# Mutating a minibinder against an Araneoidea sulfotransferase domain

The target is a sulfotransferase domain-containing protein from Araneoidea.

Target sequence: MAYGTYQSIRGLMFPGGPMFPKKNIEDTLDYVPHDGDIIIASYPKTGTTWLEYIVLQIVSKGELYPEFDEISLKYIPFLEMMGTSILDKIETELILDKIENPRIYMHHCPYNMVQKNNKAKYLYAYRRPEDTVISYYHF

Starting binder: MKELRKKLLKLVKKYAKDEEPRQMGINIIRIALFKIEDDKEEAIEFLEEISEYYSKKELFNKLVKLLIKYIN

The two are predicted to dock like this:
């Protein structure tokens, strides 16, 4: 995060500045996922847009093909920046039918620091040297 | 809103020469557009904070100006 400061929250360093209010990060750490939520998590700069695209295709049953810029701007909230309160108000244009659709959101908090719900799906992307690997967590 | 997103992304492409300014510009757009749908006054407050904090960043000032014009 070259355009800002860093701040310490619960013993770990997180980005700071006007795009990363401390309250949003603390709320993200404390947020308990709802049943059926899909959480996409990664270290920063791991490049999760392709995973976001895949998840959107699965949820839309292959009917949605957003441009990659559209994914980041329109479909998947980033909780440290946007706050957890947005999850009560998100509408996903992907799922316009009268069927209940899962909430999809992302964060960069470590898996061991966030609250968990064994009825949510937690997709963790990480990068090793020369690789990027996806871990799926289902409780 | 589709035309606004296109204009904003065009500004990012035009003025961001490196990955970090480009990603920061996209982040400003993400936050602002979500706030506009929730509370336009919060969106304006955020954009004014960005303008103050990054007062010397030409791209960010152009993004702020366009977004505030849209809100008003």
């Amino acid at each position: 995060m070259a355009y800002g400061t860093y701040q310490s929250i619960r013993g770990l360093m997180f980005p700071g500045g006007p795009m990363f209010p401390k309250k949003n990060i603390e709320d993200t750490l404390d947020y308990v996922p709802h049943d059926g939520d899909i959480i996409i998590a990664s270290y920063p700069k791991t490049g999760t847009t392709w995973l976001e695209y895949i998840v959107l295709q699965i949820v839309s049953k292959g009917e949605l093909y957003p441009e990659f810029d559209e994914i980041s701007l329109k479909y998947i909230p980033f909780l440290e920046m946007m706050g957890t309160s947005i999850l009560d108000k998100i509408e996903t244009e992907l799922i316009l039918d009268k069927i209940e659709n899962p909430r999809i959101y992302m964060h960069h908090c470590p898996y061991n620091m966030v609250q968990k719900n064994n009825k949510a799906k937690y997709l963790y992307a990480y990068r090793r040297p020369e690789d990027t690997v996806i871990s799926y967590y289902h409780f | 809103m589709k035309e606004l997103r296109k204009k904003l992304l065009k500004l990012v492409k035009k003025y961001a020469k490196d990955e970090e300014p480009r990603q920061m510009g996209i982040n400003i757009i993400r936050i602002a557009l979500f706030k506009i749908e929730d509370d336009k006054e919060e969106a304006i407050e955020f954009l004014e904070e960005i303008s103050e904090y990054y007062s010397k960043k030409e791209l960010f000032n152009k993004l702020v100006k366009l977004l505030i014009k849209y809100i008003n």

Every structure here, and every gain, loss or tie, is computed rather than measured.

## Design 1

What Glu20→Asp and Asn27→Arg produce is much tighter predicted binding. On the binder's second helix, Asp20 trades contact with target Tyr3 for a salt bridge to target Lys45. The longer Arg27 keeps target Met81 and also reaches Phe78. Either could explain the gain, and both enter the parent sequence.

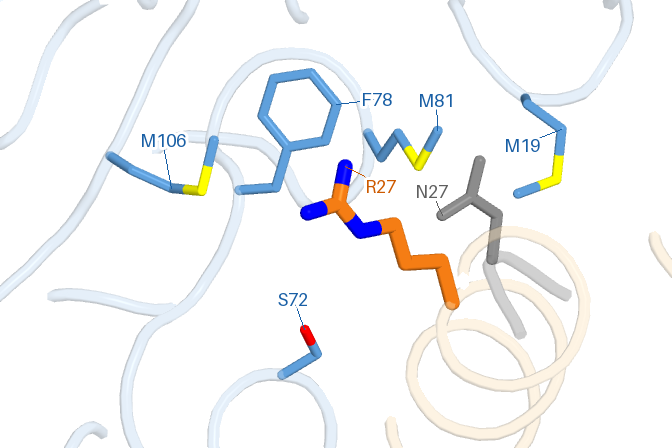
Asn27→Arg near target Phe78 and Met81, with the old side chain gray, the new one orange and target residues blue. Only one of the repeated predictions is pictured each time, with dashes for its possible hydrogen bonds; the text goes by what most predictions agree on, which may be fewer bonds.

## Design 2

With Asp18→Asn, Ile26→Lys, Phe34→Glu and Tyr53→Trp, predicted engagement fades sharply. No reliable pose emerges. In the parent sequence, Ile26 touches target Leu73 and Phe34 touches target Met82 and Ile86, greasy surfaces that may resent a charge. Trp also lacks the hydroxyl of Tyr53, which hydrogen-bonds to target Thr5. All four are dropped.

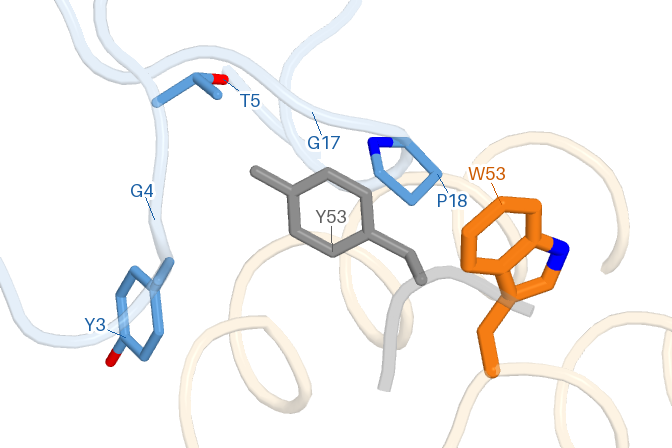
Tyr53→Trp laid onto the parent pose, near target Thr5, Gly17 and Pro18.

## Design 3

The Gln23→Ile, Ile31→Val variant shows improved predicted binding. Position 23 gives up its hydrogen bond to target Ser72, while the shorter Val31 keeps target Met81 and Met82 but loses Met19. These losses don't explain the gain. Both mutations are kept.

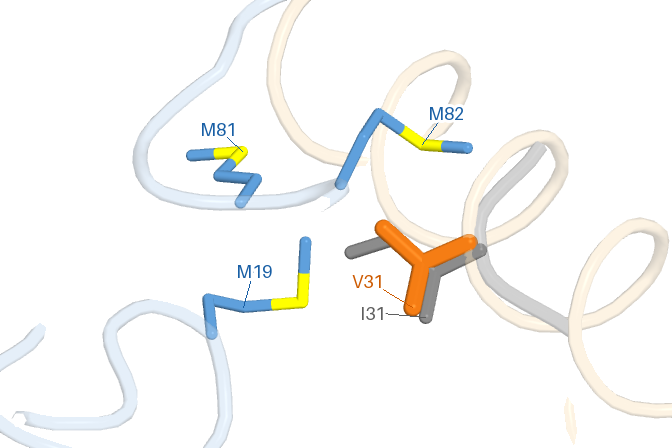
Ile31→Val beside target Met19, Met81 and Met82.

## Design 4

Asp20→Asn, Phe34→Ile, Phe46→Leu and Ile50→Trp produce much weaker predicted binding. On the third helix, Leu46 loses the contact Phe made with target Met19, perhaps for lack of reach, while Trp50 retains target Pro18 and Met19. Ile34 keeps only target Ile86, and Asn20 rests against target Lys45. No single cause is isolated, and the parent sequence stands.

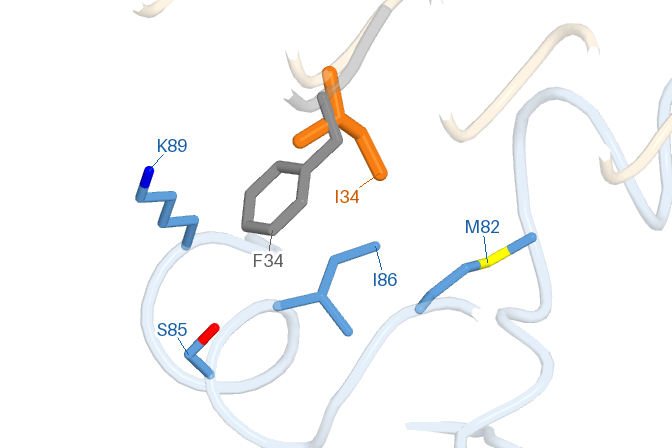
Phe34→Ile near target Met82, Ile86 and Lys89.

## Design 5

With Arg5→Gln, Met24→Phe, Ile26→Val and Phe34→Ile, engagement likely intensifies. Phe24 adds target Met1 and Tyr3 to Met19 and Met81, plausibly because a broad ring suits this sulfur-rich, aromatic patch. Val26 preserves target Asp69, Ser72 and Leu73, and Gln5, like Arg, only grazes Leu73.

Ile34 now touches target Met82 alone. It also appeared in design 4, so it evidently doesn't decide the outcome by itself. All four mutations join the parent sequence.

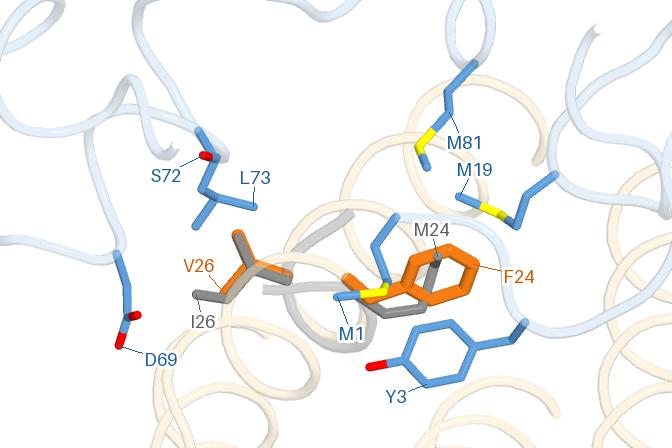
Met24→Phe and Ile26→Val with target Met1, Tyr3, Met19, Leu73 and Met81.

## Design 6

The Pro21→Glu, Ile28→Met variant shows essentially unchanged predicted binding. Pro21 only brushes target Tyr3, so Glu has little to lose. Met28 meets target Met19 as Ile does, suggesting that either hydrophobic side chain serves. Neither mutation is adopted.

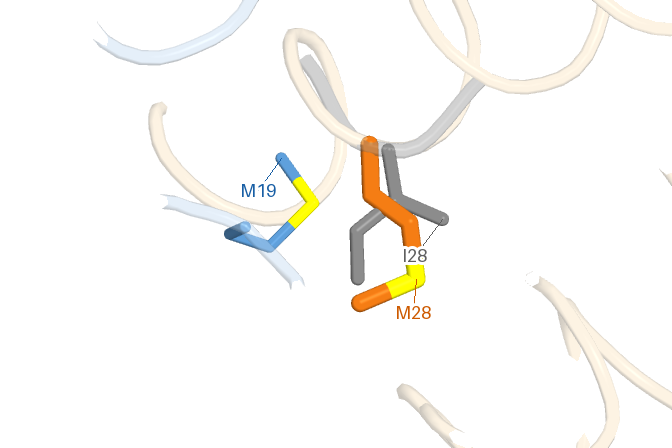
Ile28→Met beside target Met19.

## Design 7

What Asp20→Asn, Arg22→Lys, Ile23→Val and Lys57→Arg produce is weaker predicted binding. Lys22 keeps the charge but loses both the salt bridge to target Asp69 and the contact with target Phe68, so Arg's longer reach and flat tip may matter. Val23 also loses Phe68, and binder Lys13 loses its salt bridge to target Glu67. Asn20 remains peripheral, and Arg57 stays on target Tyr3. The set is discarded.

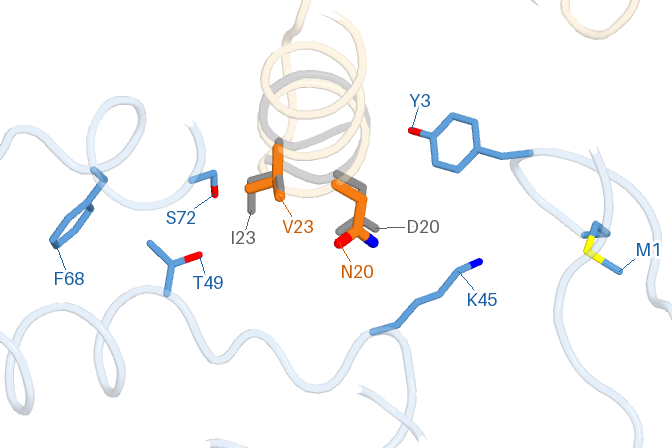
Ile23→Val and Asp20→Asn near target Tyr3, Lys45, Phe68 and Ser72.

## Design 8

With Ile50→Gln and Lys57→Trp, engagement likely falls steeply. Gln50 keeps target Pro18 but loses Met19, and a polar amide probably covers that nonpolar loop poorly. Trp57 moves from target Tyr3 to Met1, and binder Phe60 loses Tyr3 too. The parent sequence is retained.

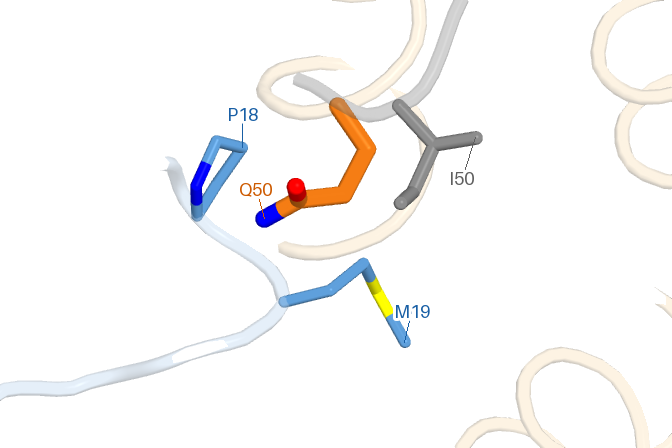
Ile50→Gln beside target Pro18 and Met19.

## Design 9

The Arg27→Lys, Ile29→Thr, Phe46→Leu, Tyr54→Trp variant shows greatly reduced predicted binding. Its placement is too uncertain to read new contacts. The original residues cover target Phe78, Leu73, Met19 and Tyr3 respectively, so several hydrophobic contacts are at risk together. Phe46→Leu recurs from design 4, which makes it a suspect, though an untested one alone. Nothing carries forward.

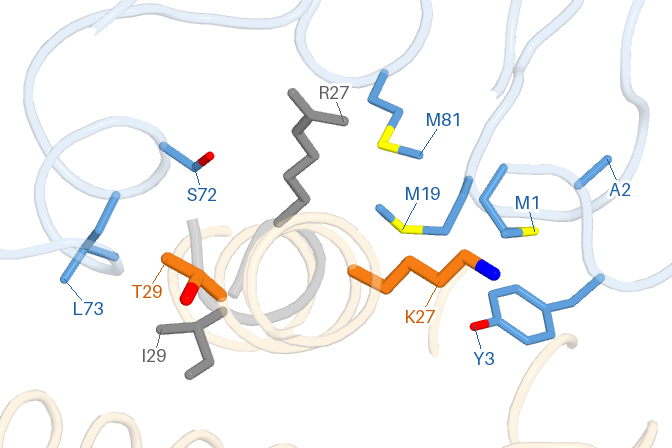
Arg27→Lys and Ile29→Thr laid onto the parent pose, near target Met19, Leu73 and Met81.

## Design 10

Lys17→Pro and Lys62→Leu produce weaker predicted binding. Neither position, one in a loop and one on the fourth helix, holds a steady target contact before or after. The interface doesn't explain the loss, although proline could constrain the loop leading into the second helix. Both lysines stay.

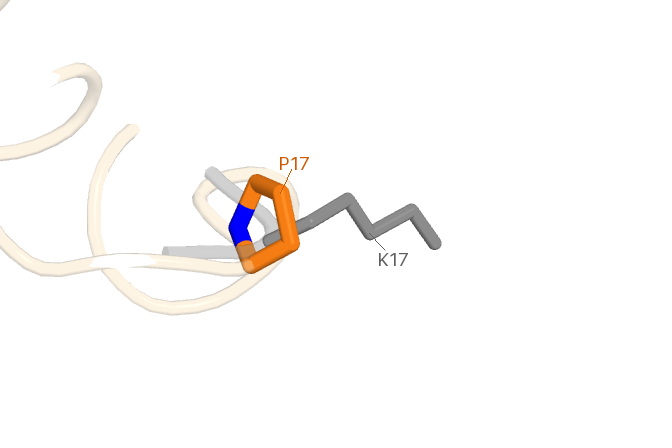
Lys17→Pro, with no target residue close enough to draw.

## Design 11

With Glu19→Arg, Ile28→Phe, Val31→Pro and Tyr54→Ile, predicted engagement fades badly. The binder finds no dependable pose. Val31 normally sits against target Met19, Met81 and Met82, and proline, lacking a backbone NH, could disrupt the helix there. The other mutations alter residues touching target Phe68, Met19 and Tyr3, so blame may be shared. All are dropped.

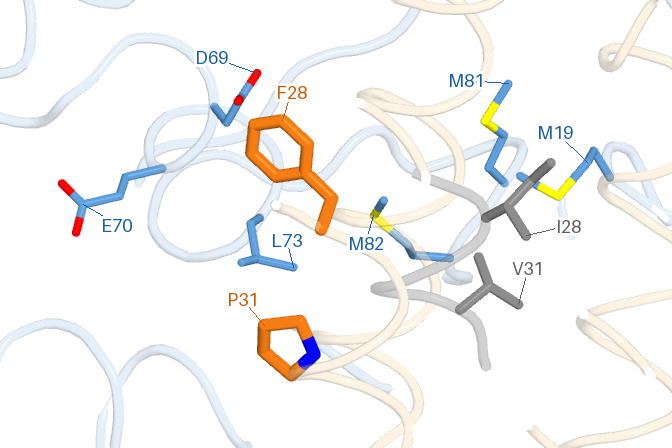
Val31→Pro and Ile28→Phe laid onto the parent pose, near target Met19, Met81 and Met82.

## Design 12

The Glu3→Lys, Leu67→Gly variant shows far poorer predicted binding. Neither binder position steadily touches the target in either version, so contacts offer no explanation. Glycine may destabilize the fourth helix, and the charge reversal on the first could also contribute. The parent sequence stands.

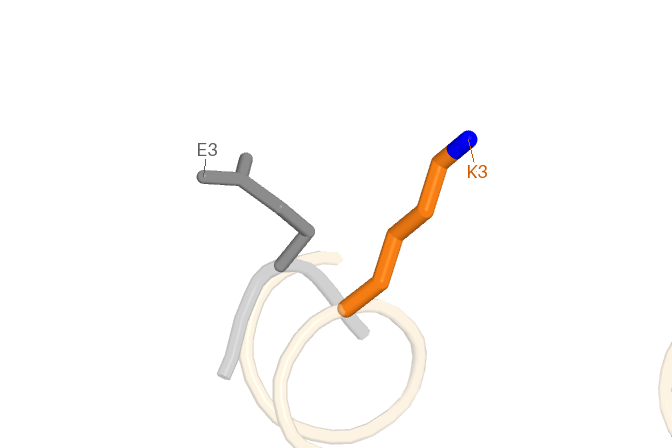
Glu3→Lys, with no target residue within drawing range.

## Design 13

What Leu9→His, Arg22→Tyr, Phe24→Tyr and Val26→Ile produce is much weaker predicted binding. The pose shifts. His9 loses target Leu73, Tyr22 loses target Phe68 and Asp69, and Tyr24 trades target Met1 and Met81 for Gly4. Ile26 loses its contacts too, but Ile sat well here in earlier parents, so that probably reflects the shift. None is kept.

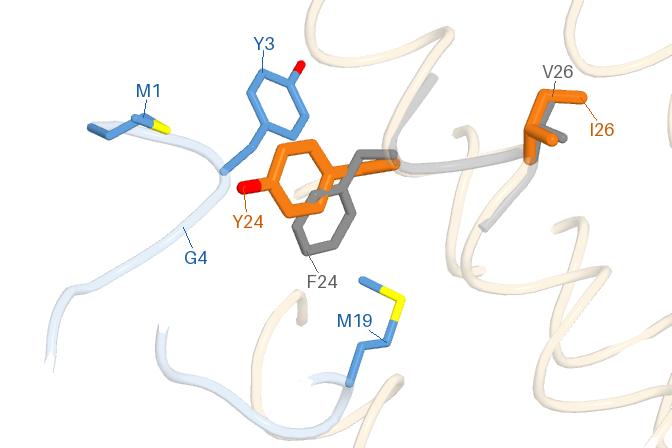
Phe24→Tyr and Val26→Ile with target Met1, Tyr3, Gly4 and Met19, the old binder laid onto the new pose.

## Design 14

With Arg22→Val and Arg27→Ile, engagement likely drops a long way. Val22 cannot form a salt bridge with target Asp69 and only skims Phe68. Ile27 keeps target Phe78, Met81 and Met82 and adds Met19. The contacts therefore point toward position 22, as in designs 7 and 13, though it never changes alone. Both arginines stay.

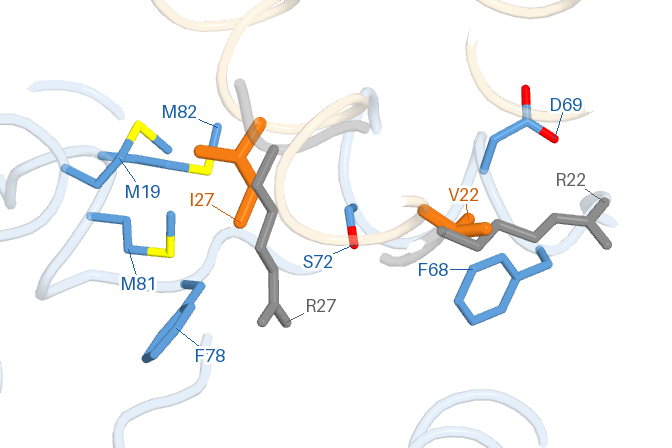
Arg27→Ile and Arg22→Val with target Phe68, Asp69, Phe78 and Met81.

## Design 15

The Ile23→Pro, Arg27→Asn, Arg30→Ile, Tyr53→Lys variant shows sharply reduced predicted binding. No trustworthy pose results. Arg30 normally hydrogen-bonds to the backbone of target Ser72, Leu73 and Lys74, which an Ile side chain cannot do. The variant also removes the ring lying on target Pro18, reverses a design 1 mutation and puts proline in the second helix. It is discarded.

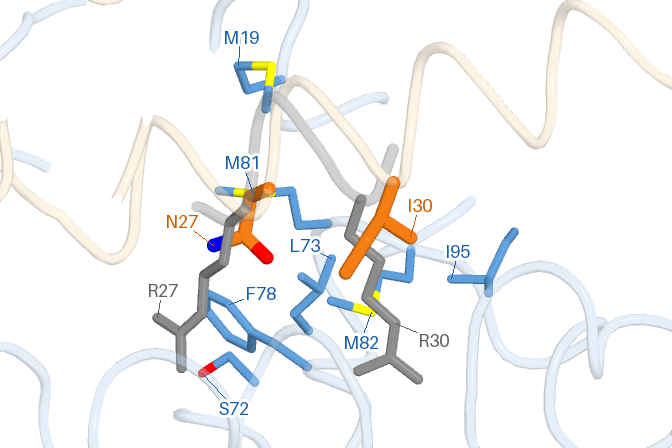
Arg30→Ile and Arg27→Asn near target Ser72, Leu73, Phe78 and Met82.

## Design 16

Arg30→Lys and Val31→Met produce much weaker predicted binding. Lys30 keeps a backbone hydrogen bond to target Leu73 but loses those to Ser72 and Lys74. Arg's branched tip probably spans these carbonyls better than a lone amine. Met31 swaps target Met82 for Pro21, and binder Phe46 loses target Met19, possibly through crowding. Neither mutation is kept.

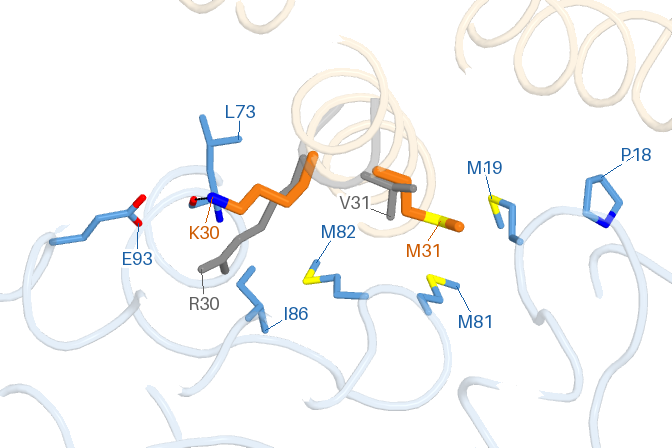
Arg30→Lys and Val31→Met with target Met19, Leu73, Met81 and Met82.

## What this target wants

Design 5 is the best overall, carrying the mutations from designs 1, 3 and 5. It is predicted to bind far better than the starting binder, with a confidently modelled interface.

Final binder: MKELQKKLLKLVKKYAKDEDPRIFGVRIIRVALIKIEDDKEEAIEFLEEISEYYSKKELFNKLVKLLIKYIN

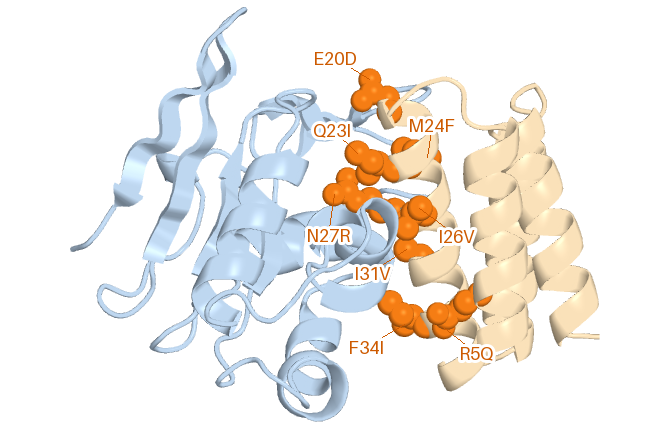
The final complex, target pale blue and binder pale orange, with side chains that differ from the start as orange spheres.

The predictions favor a second helix that covers the target's methionines with hydrophobic side chains: an aromatic Phe24, Ile or Met at 28, and a compact Val31. Binder Leu9, Val26 and Ile29 cover target Leu73.

They also favor three arginines on that helix. Arg22 pairs with target Asp69 and joins Ile23 on target Phe68, Arg27 lies along target Phe78 and Met81, and Arg30 bonds to the target backbone from Ser72 to Lys74. Beyond that helix, Phe46 and Ile50 supply nonpolar cover for target Met19, Tyr53 offers a ring for target Pro18 and a hydroxyl for Thr5, and Tyr54 meets target Tyr3.

Most mutations came in groups, so individual preferences remain inferences. With that caveat, the predictions favor avoiding lysine in place of those arginines, polar groups on the hydrophobic patches, and new prolines or glycines in the helices, even away from the interface.